The target is a bacterial MOSC domain-containing protein.

Target sequence: MKTIRDLNKPPQIEGRVEVIVVRGSPRESARTVASTMALAGIGLAEDRLGQRGEAELSTRQVTLIQAEHLDVIASLARVDQVDPVGLRRNLVVSGINLLALKNARLQVGDALLEIVGPCQPCSRMEETIGPGGYAAMRGHGGMTARVITTGSISVGDIVKAEP

Starting binder sequence: DVAAALNDPALTEEDKRVFRFLYKEATYYLDLIRAVIESGDRSPENEDYLLDLVDDAYDVFNEMDFYFQYISPYVMDVLYELMDELAELLASR

Folding the sequences together gives this model.
Amino acid sequence: MKTIRDLNKPPQIEGRVEVIVVRGSPRESARTVASTMALAGIGLAEDRLGQRGEAELSTRQVTLIQAEHLDVIASLARVDQVDPVGLRRNLVVSGINLLALKNARLQVGDALLEIVGPCQPCSRMEETIGPGGYAAMRGHGGMTARVITTGSISVGDIVKAEP
Amino acid sequence: DVAAALNDPALTEEDKRVFRFLYKEATYYLDLIRAVIESGDRSPENEDYLLDLVDDAYDVFNEMDFYFQYISPYVMDVLYELMDELAELLASR
């Protein structure tokens, strides 16, 4: 029988990378990519967060959101679906509970990330999602992370917690 | 003010480096926002650009809040001043 301590550990399950979104500058539109490189201490290649000087000081080098939470947000905002491209999140991942992984390390494809804290919605969510979108996204907005180990990330890659 | 925050004995040297980084990022976005507003260019492209800059500024504000909210009231005072500056810029349109 598992102890309470055992039950509080993250499950040993594998998730998947569903969508990768980057935006190279404030004037560029966000776009999906099939693969990217996560650069230790920096962020994702081709993403604006990775082009900052002293990016290693940031707690927000990569942003992630659970694919399951997109469905929750859509339901709460009373829309058919939420397009992840407009959410200002880099990685849509499925099959893993990011909220249980605060301060834990997450293998994403060949890269290793450290989950830091919640990623707050911005006021633009009313335009992106519709009326009530900001409120619908609170608590379901994903997590920020640092890149610990450089590696490639591709759509379909395995996501799993490291101990 | 910024000097008061940097002299807060609760901050480690690493905390001070993080604060300077985030403050520089916040002021960078505020400067861009100010420039767009002062240009008077209300084209749809510039309006969309302005909204993206405002979102970028809030992302930095949220990162500063997350890092410092239980560490330094002086940093939090700086954050509130940055937020007030943004609000004043937006109200001036």
């Amino acid at each position: 029988m598992k102890t309470i301590r055992d039950l509080n550990k993250p499950p040993q399950i594998e998730g998947r990378v569903e969508v990768i979104v980057v935006r190279g500058s404030p004037r560029e539109s966000a776009r999906t990519v099939a693969s990217t490189m996560a650069l230790a201490g920096i962020g994702l290649a081709e993403d604006r967060l990775g082009q900052r000087g002293e990016a290693e000081l940031s707690t927000r080098q990569v942003t992630l959101i659970q694919a399951e939470h997109l469905d929750v947000i859509a339901s709460l905002a009373r829309v058919d679906q939420v397009d992840p491209v407009g959410l200002r999140r880099n990685l849509v991942v499925s099959g893993i509970n990011l909220l249980a992984l605060k301060n834990a390390r997450l293998q994403v494809g060949d890269a290793l990330l450290e989950i830091v804290g919640p990623c707050q919605p911005c006021s633009r969510m009313e335009e992106t999602i519709g009326p009530g979108g900001y409120a619908a996204m609170r608590g379901h907005g994903g997590m920020t992370a640092r890149v610990i180990t450089t590696g490639s990330i591709s759509v379909g890659d395995i996501v799993k917690a490291e101990p | 003010d910024v000097a008061a925050a940097l002299n807060d004995p609760a901050l480690t040297e690493e905390d001070k480096r993080v604060f300077r980084f985030l403050y520089k990022e916040a002021t960078y976005y505020l400067d861009l926002i100010r420039a767009v507003i002062e240009s008077g260019d209300r084209s749809p492209e510039n309006e969309d650009y302005l909204l993206d800059l405002v979102d970028d500024a809030y992302d930095v504000f949220n990162e500063m809040d997350f890092y410092f909210q239980y560490i330094s009231p002086y940093v939090m005072d700086v954050l509130y001043e940055l937020m007030d500056e943004l609000a004043e810029l937006l109200a001036s349109r």

All structures and binding outcomes described here are computed predictions, with no measurements behind them.

## Candidate 1: L51K

L51K leaves predicted affinity about where it is in the starting design. L51, on the binder's third helix, rests against target R124. Lysine keeps that contact and adds a salt bridge to target E127, but the new pairing brings no clear benefit. The starting design remains the current lead.

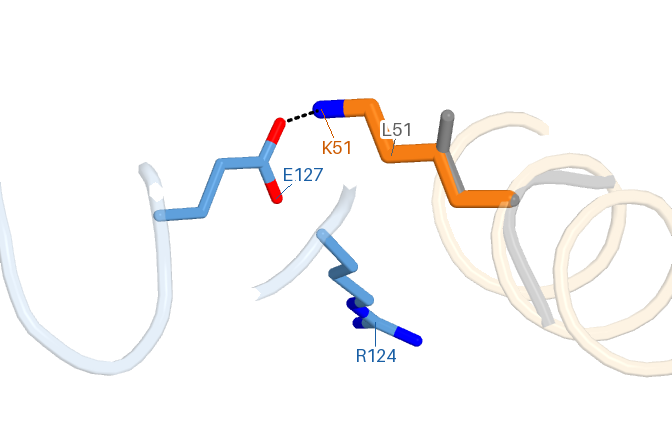
L51K beside target R124 and E127, with the old side chain in gray, the new one in orange and target residues in blue. These views use one predicted model apiece and draw its polar contacts as dashes; some don't hold up in repeat predictions, and the text doesn't count them.

## Candidate 2: D56Y

With D56Y, the modelled interaction gets much weaker. Binder D56, also on helix 3, forms salt bridges with target R23, R48 and R88, while the tyrosine variant cannot be placed on the target with confidence. A bulky neutral ring is probably a poor substitute for a compact acid among these arginines, and D56 stays.

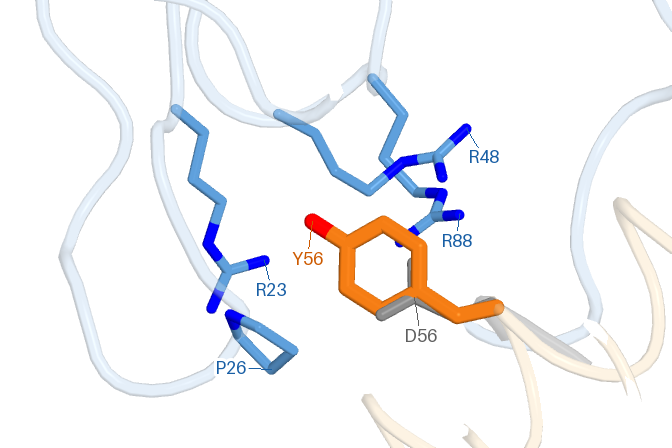
D56Y with target R23, P26, R48 and R88.

## Candidate 3: D48W + E63Y

Predicted affinity decreases sharply for D48W + E63Y. In the current lead, binder D48 pairs with target R124, and binder E63 hydrogen-bonds to target S58 and T59 and pairs with R60. With both acids turned aromatic, no reliable binding geometry emerges. Lost charge or added bulk at either position could be responsible, and neither swap is kept.

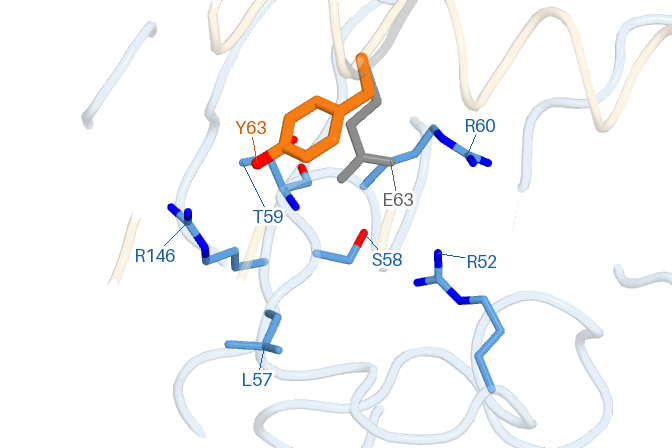
E63Y laid onto the earlier design's pose, near target S58, T59 and R60.

## Candidate 4: E63Q

E63Q alone makes the modelled interface deteriorate severely. Glutamine is close to glutamate in size and could in principle still hydrogen-bond to target S58 and T59, yet the prediction finds no convincing placement for the binder. This suggests that the carboxylate itself matters in this loop, beside target R60. The current lead keeps E63.

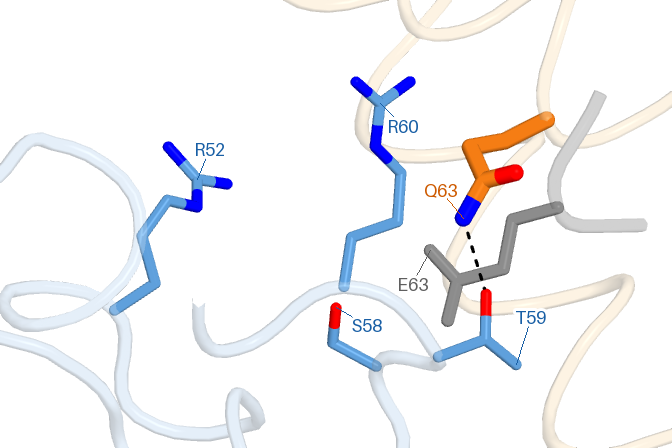
E63Q among target R52, S58, T59 and R60.

## Candidate 5: D52E

D52E increases predicted affinity. Binder D52 forms salt bridges with target R23 and R124; glutamate keeps them, reaches target R88 too, and lies against P26. The extra methylene probably lets the same charge sit better within the arginine cluster. Nearby, binder D55 gains a hydrogen bond to the backbone of target S123, and binder D59 gains a salt bridge to target R60. This candidate becomes the current lead.

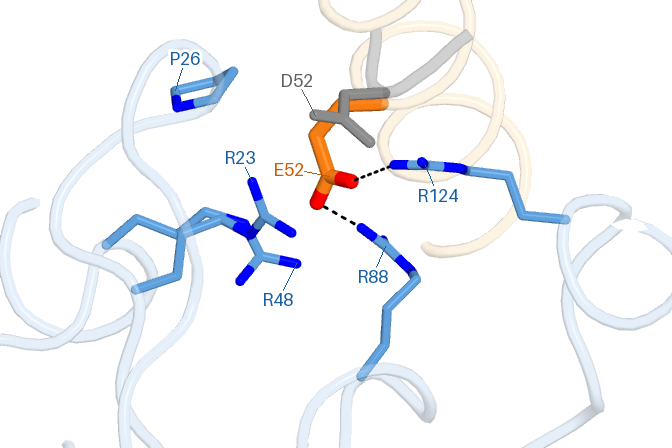
D52E with target R23, P26, R48, R88 and R124.

## Candidate 6: L51I

The modelled interaction is essentially unchanged by L51I, so the swap is not kept. Isoleucine leans on target R124 just as leucine does. Together with the lysine result, this suggests that binder position 51 accepts several side chains with a hydrocarbon portion to lay against the arginine.

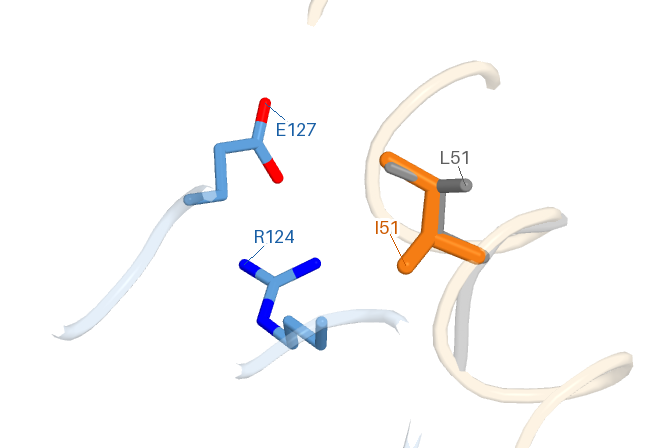
L51I next to target R124 and E127.

## Candidate 7: K24R + D55A

With K24R + D55A, the modelled interface improves. K24, on binder helix 2, has no lasting contact with the target, whereas arginine hydrogen-bonds to the backbone of target G53 and forms a salt bridge with E54. At binder position 55, alanine gives up the aspartate's hydrogen bonds to target S123 but still touches R88 and R124, and binder Y58 now meets target S123.

The gain could come from the new helix 2 contacts, the smaller side chain on helix 3, or both. The two swaps join the current lead together.

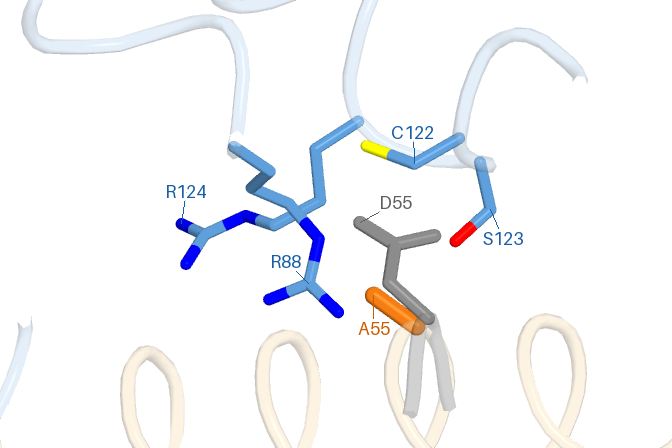
D55A with target R88, C122, S123 and R124.

## Candidate 8: E25R + Y49Q

E25R + Y49Q brings a large decrease in predicted affinity and is dropped. In the current lead, binder E25 lies against target R52, and binder Y49 covers target P26 and R27. The variant has no dependable bound arrangement to inspect. Repulsion between arginines is a plausible cause, as is the loss of an aromatic ring against proline, but this candidate cannot separate them.

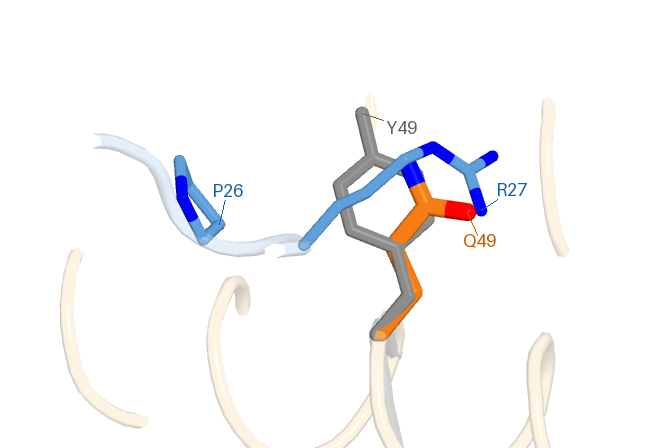
Y49Q laid onto the earlier design's pose, beside target P26 and R27.

## Candidate 9: Y58E

The modelled interaction gets stronger with Y58E. The binder's tyrosine simply rests on target S123, while glutamate hydrogen-bonds to both the side chain and the backbone of that serine and touches target C122. A carboxylate is a good acceptor for hydroxyl and backbone NH groups, which likely explains the gain. Binder E52 also picks up a salt bridge to target R48, although some packing is lost elsewhere. E58 is carried into the current lead.

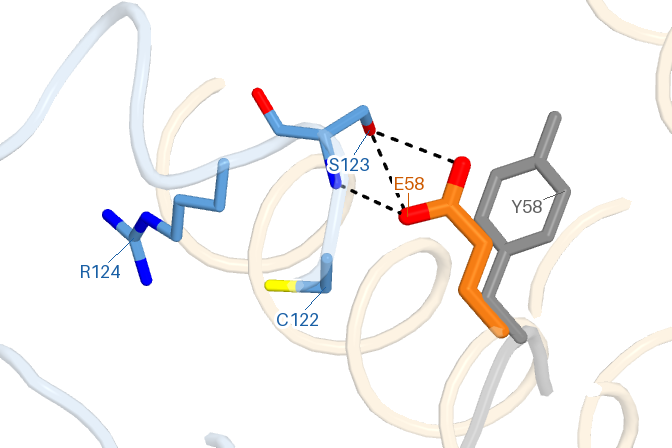
Y58E against target C122, S123 and R124.

## Candidate 10: E52V + F66R

Combining E52V + F66R decreases predicted affinity. Valine at binder position 52 still touches target P26 but loses the salt bridges to target R23, R48, R88 and R124. Binder F66 lies on target V116 and G117; arginine leaves V116 and hydrogen-bonds to target T59, T144 and the backbone of P118. The missing acid seems the likelier cause, though neither swap is tested alone. Both are set aside.

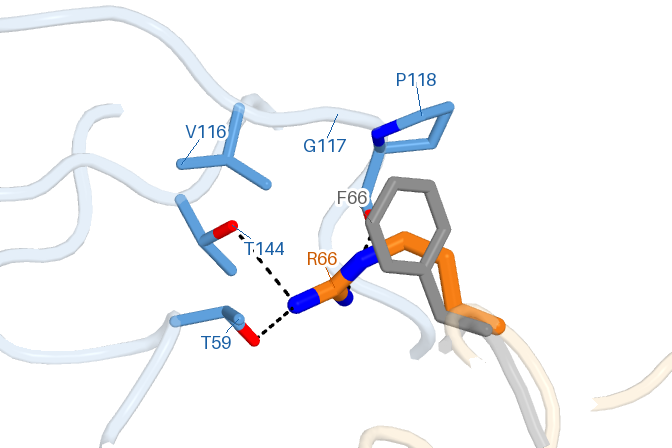
F66R with target T59, V116, G117, P118 and T144.

## Candidate 11: F21V + R24Y

The modelled interface deteriorates with F21V + R24Y. Binder F21 spreads across target R52, E54, L57 and S58, of which the smaller valine reaches only E54. Tyrosine at binder position 24 loses the arginine's links to target G53 and E54 and finds no stable replacement. Either swap could loosen helix 2's hold on this stretch, and the current lead stands.

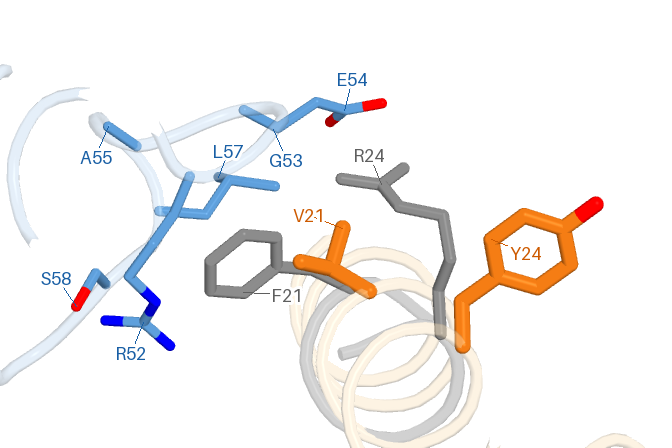
F21V + R24Y facing target R52, G53, E54, L57 and S58.

## Candidate 12: E63S

E63S makes the modelled interaction weaker and is not kept. Binder E63 hydrogen-bonds to target S58 and to the side chain and backbone of T59, whereas serine only grazes target T59 and R60. Serine is probably too short to keep those bonds. Since the longer glutamine also fares badly in the starting design, length alone is unlikely to be enough here.

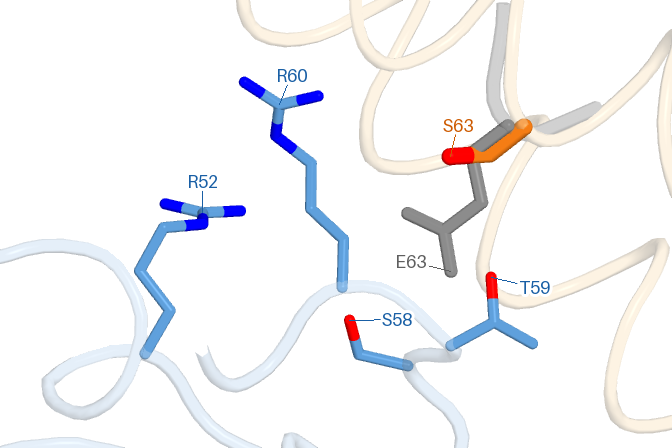
E63S near target R52, S58, T59 and R60.

## Candidate 13: F21L + E63R

For F21L + E63R, predicted affinity decreases steeply. Leucine at binder position 21 touches target E56 in place of the phenylalanine's broad patch. Arginine at binder position 63 loses the hydrogen bonds to target S58 and T59 and sits against target R60, a like charge. That fits a preference for an acid there, though the lost ring may contribute as well. Neither swap goes forward.

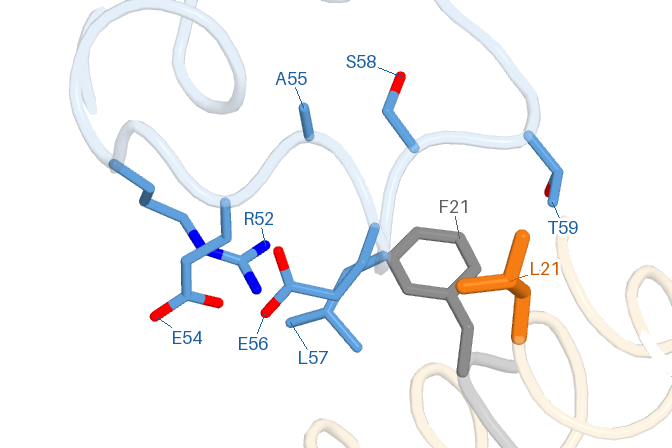
F21L with target R52, E54, E56, L57 and S58.

## Candidate 14: Y49F + D59N

Y49F + D59N gives a weaker modelled interaction. Phenylalanine preserves the binder tyrosine's packing against target P26 and R27. Asparagine at binder position 59 still touches target R60, but the aspartate's salt bridges to R60 and R88 are gone. The contacts point to the lost charge, without ruling out a role for the tyrosine hydroxyl. The current lead is unchanged.

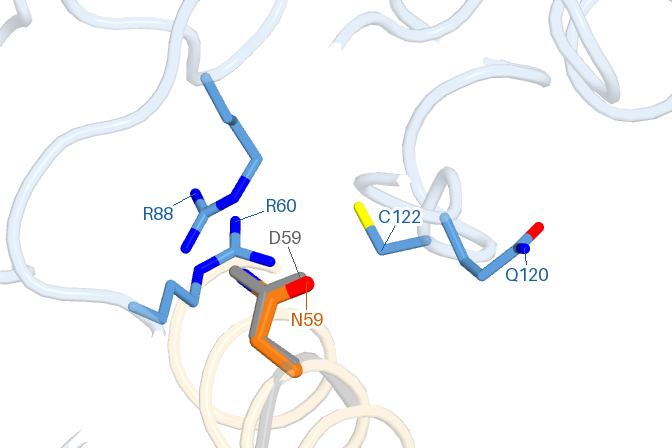
D59N with target R60, R88, Q120 and C122.

## Candidate 15: T12S + D48N

Predicted affinity holds roughly steady with T12S + D48N. Binder position 12 lies in a loop and makes no persistent target contact with either residue. At binder position 48, a hydrogen bond to target R124 replaces the salt bridge, so this particular charge appears dispensable. The swaps are not adopted.

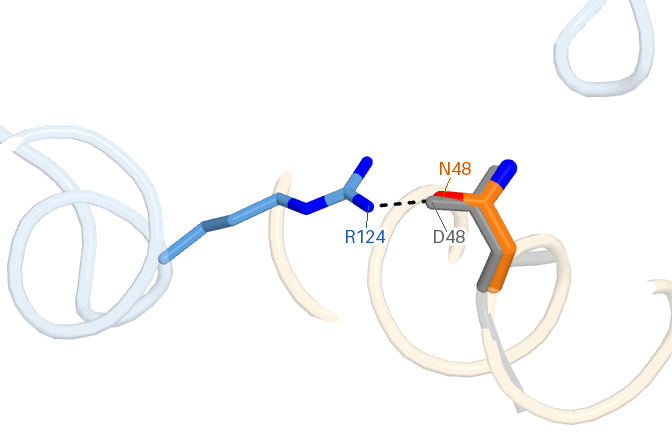
D48N beside target R124.

## Candidate 16: D48L

D48L leaves the modelled interface about as good as before. Leucine only brushes target R124, so the binder gives up its salt bridge without even a hydrogen bond in return. Perhaps this costs little because binder E52 already pairs with the same arginine. The current lead retains D48.

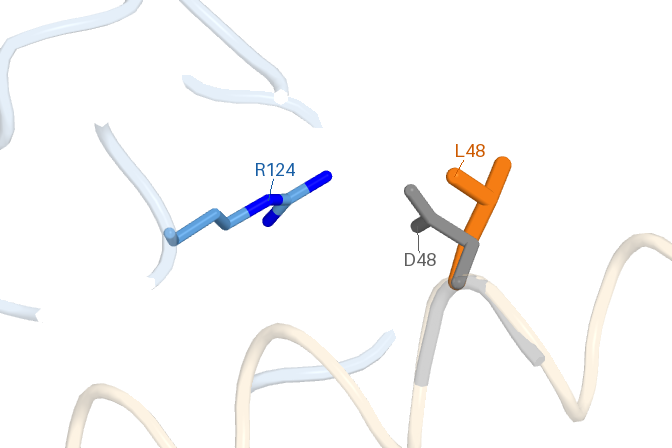
D48L beside target R124.

## Candidate 17: Y67Q + Y70N

With Y67Q + Y70N, the modelled interaction is about equally strong. Binder Y67 makes only glancing contact with target T59, and glutamine settles against it more fully, while binder R17 loses touch with target L57. Binder position 70, in a loop, does not engage the target consistently before or after. Neither ring appears essential, and neither swap is kept.

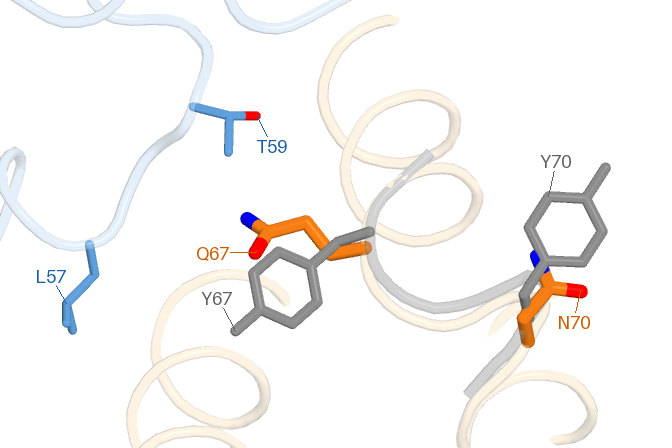
Y67Q + Y70N with target L57 and T59.

## The best design and what the predictions favor

The best design overall is candidate 9, which carries K24R + D52E + D55A + Y58E. Its predicted affinity is much higher than that of the starting design, and its interface is modelled with confidence.

Final binder sequence: DVAAALNDPALTEEDKRVFRFLYREATYYLDLIRAVIESGDRSPENEDYLLELVADAEDVFNEMDFYFQYISPYVMDVLYELMDELAELLASR

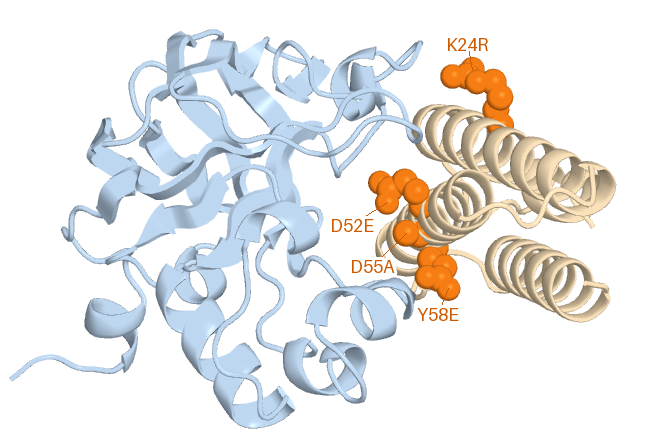
The whole final complex, with the target in pale blue, the binder in pale orange and the side chains that differ from the start as orange spheres.

Above all, the predictions favor an acidic face on binder helix 3, set against the target's R23, R48, R60, R88 and R124. On the binder, that means glutamate at 52 for its reach, aspartate at 56 and probably aspartate at 59. Glutamates at binder positions 58 and 63 add hydrogen bonds to target loops, the first at S123 and the second at S58 and T59.

The supporting positions are less certain, because their swaps come in pairs. The favored binder has a broad ring at 21 against the target stretch from R52 to S58, arginine at 24 toward target G53 and E54, an aromatic residue at 49 over target P26 and R27, and a small alanine at 55. Binder positions 48 and 51 tolerate both polar and aliphatic side chains, and the swaps tried at 12, 67 and 70 make little difference.

The predictions argue against making the binder's central acids neutral, bulky or positive; at position 63, even glutamine is costly. They also suggest caution about shrinking binder F21 or placing a positive charge at binder position 25, next to target R52.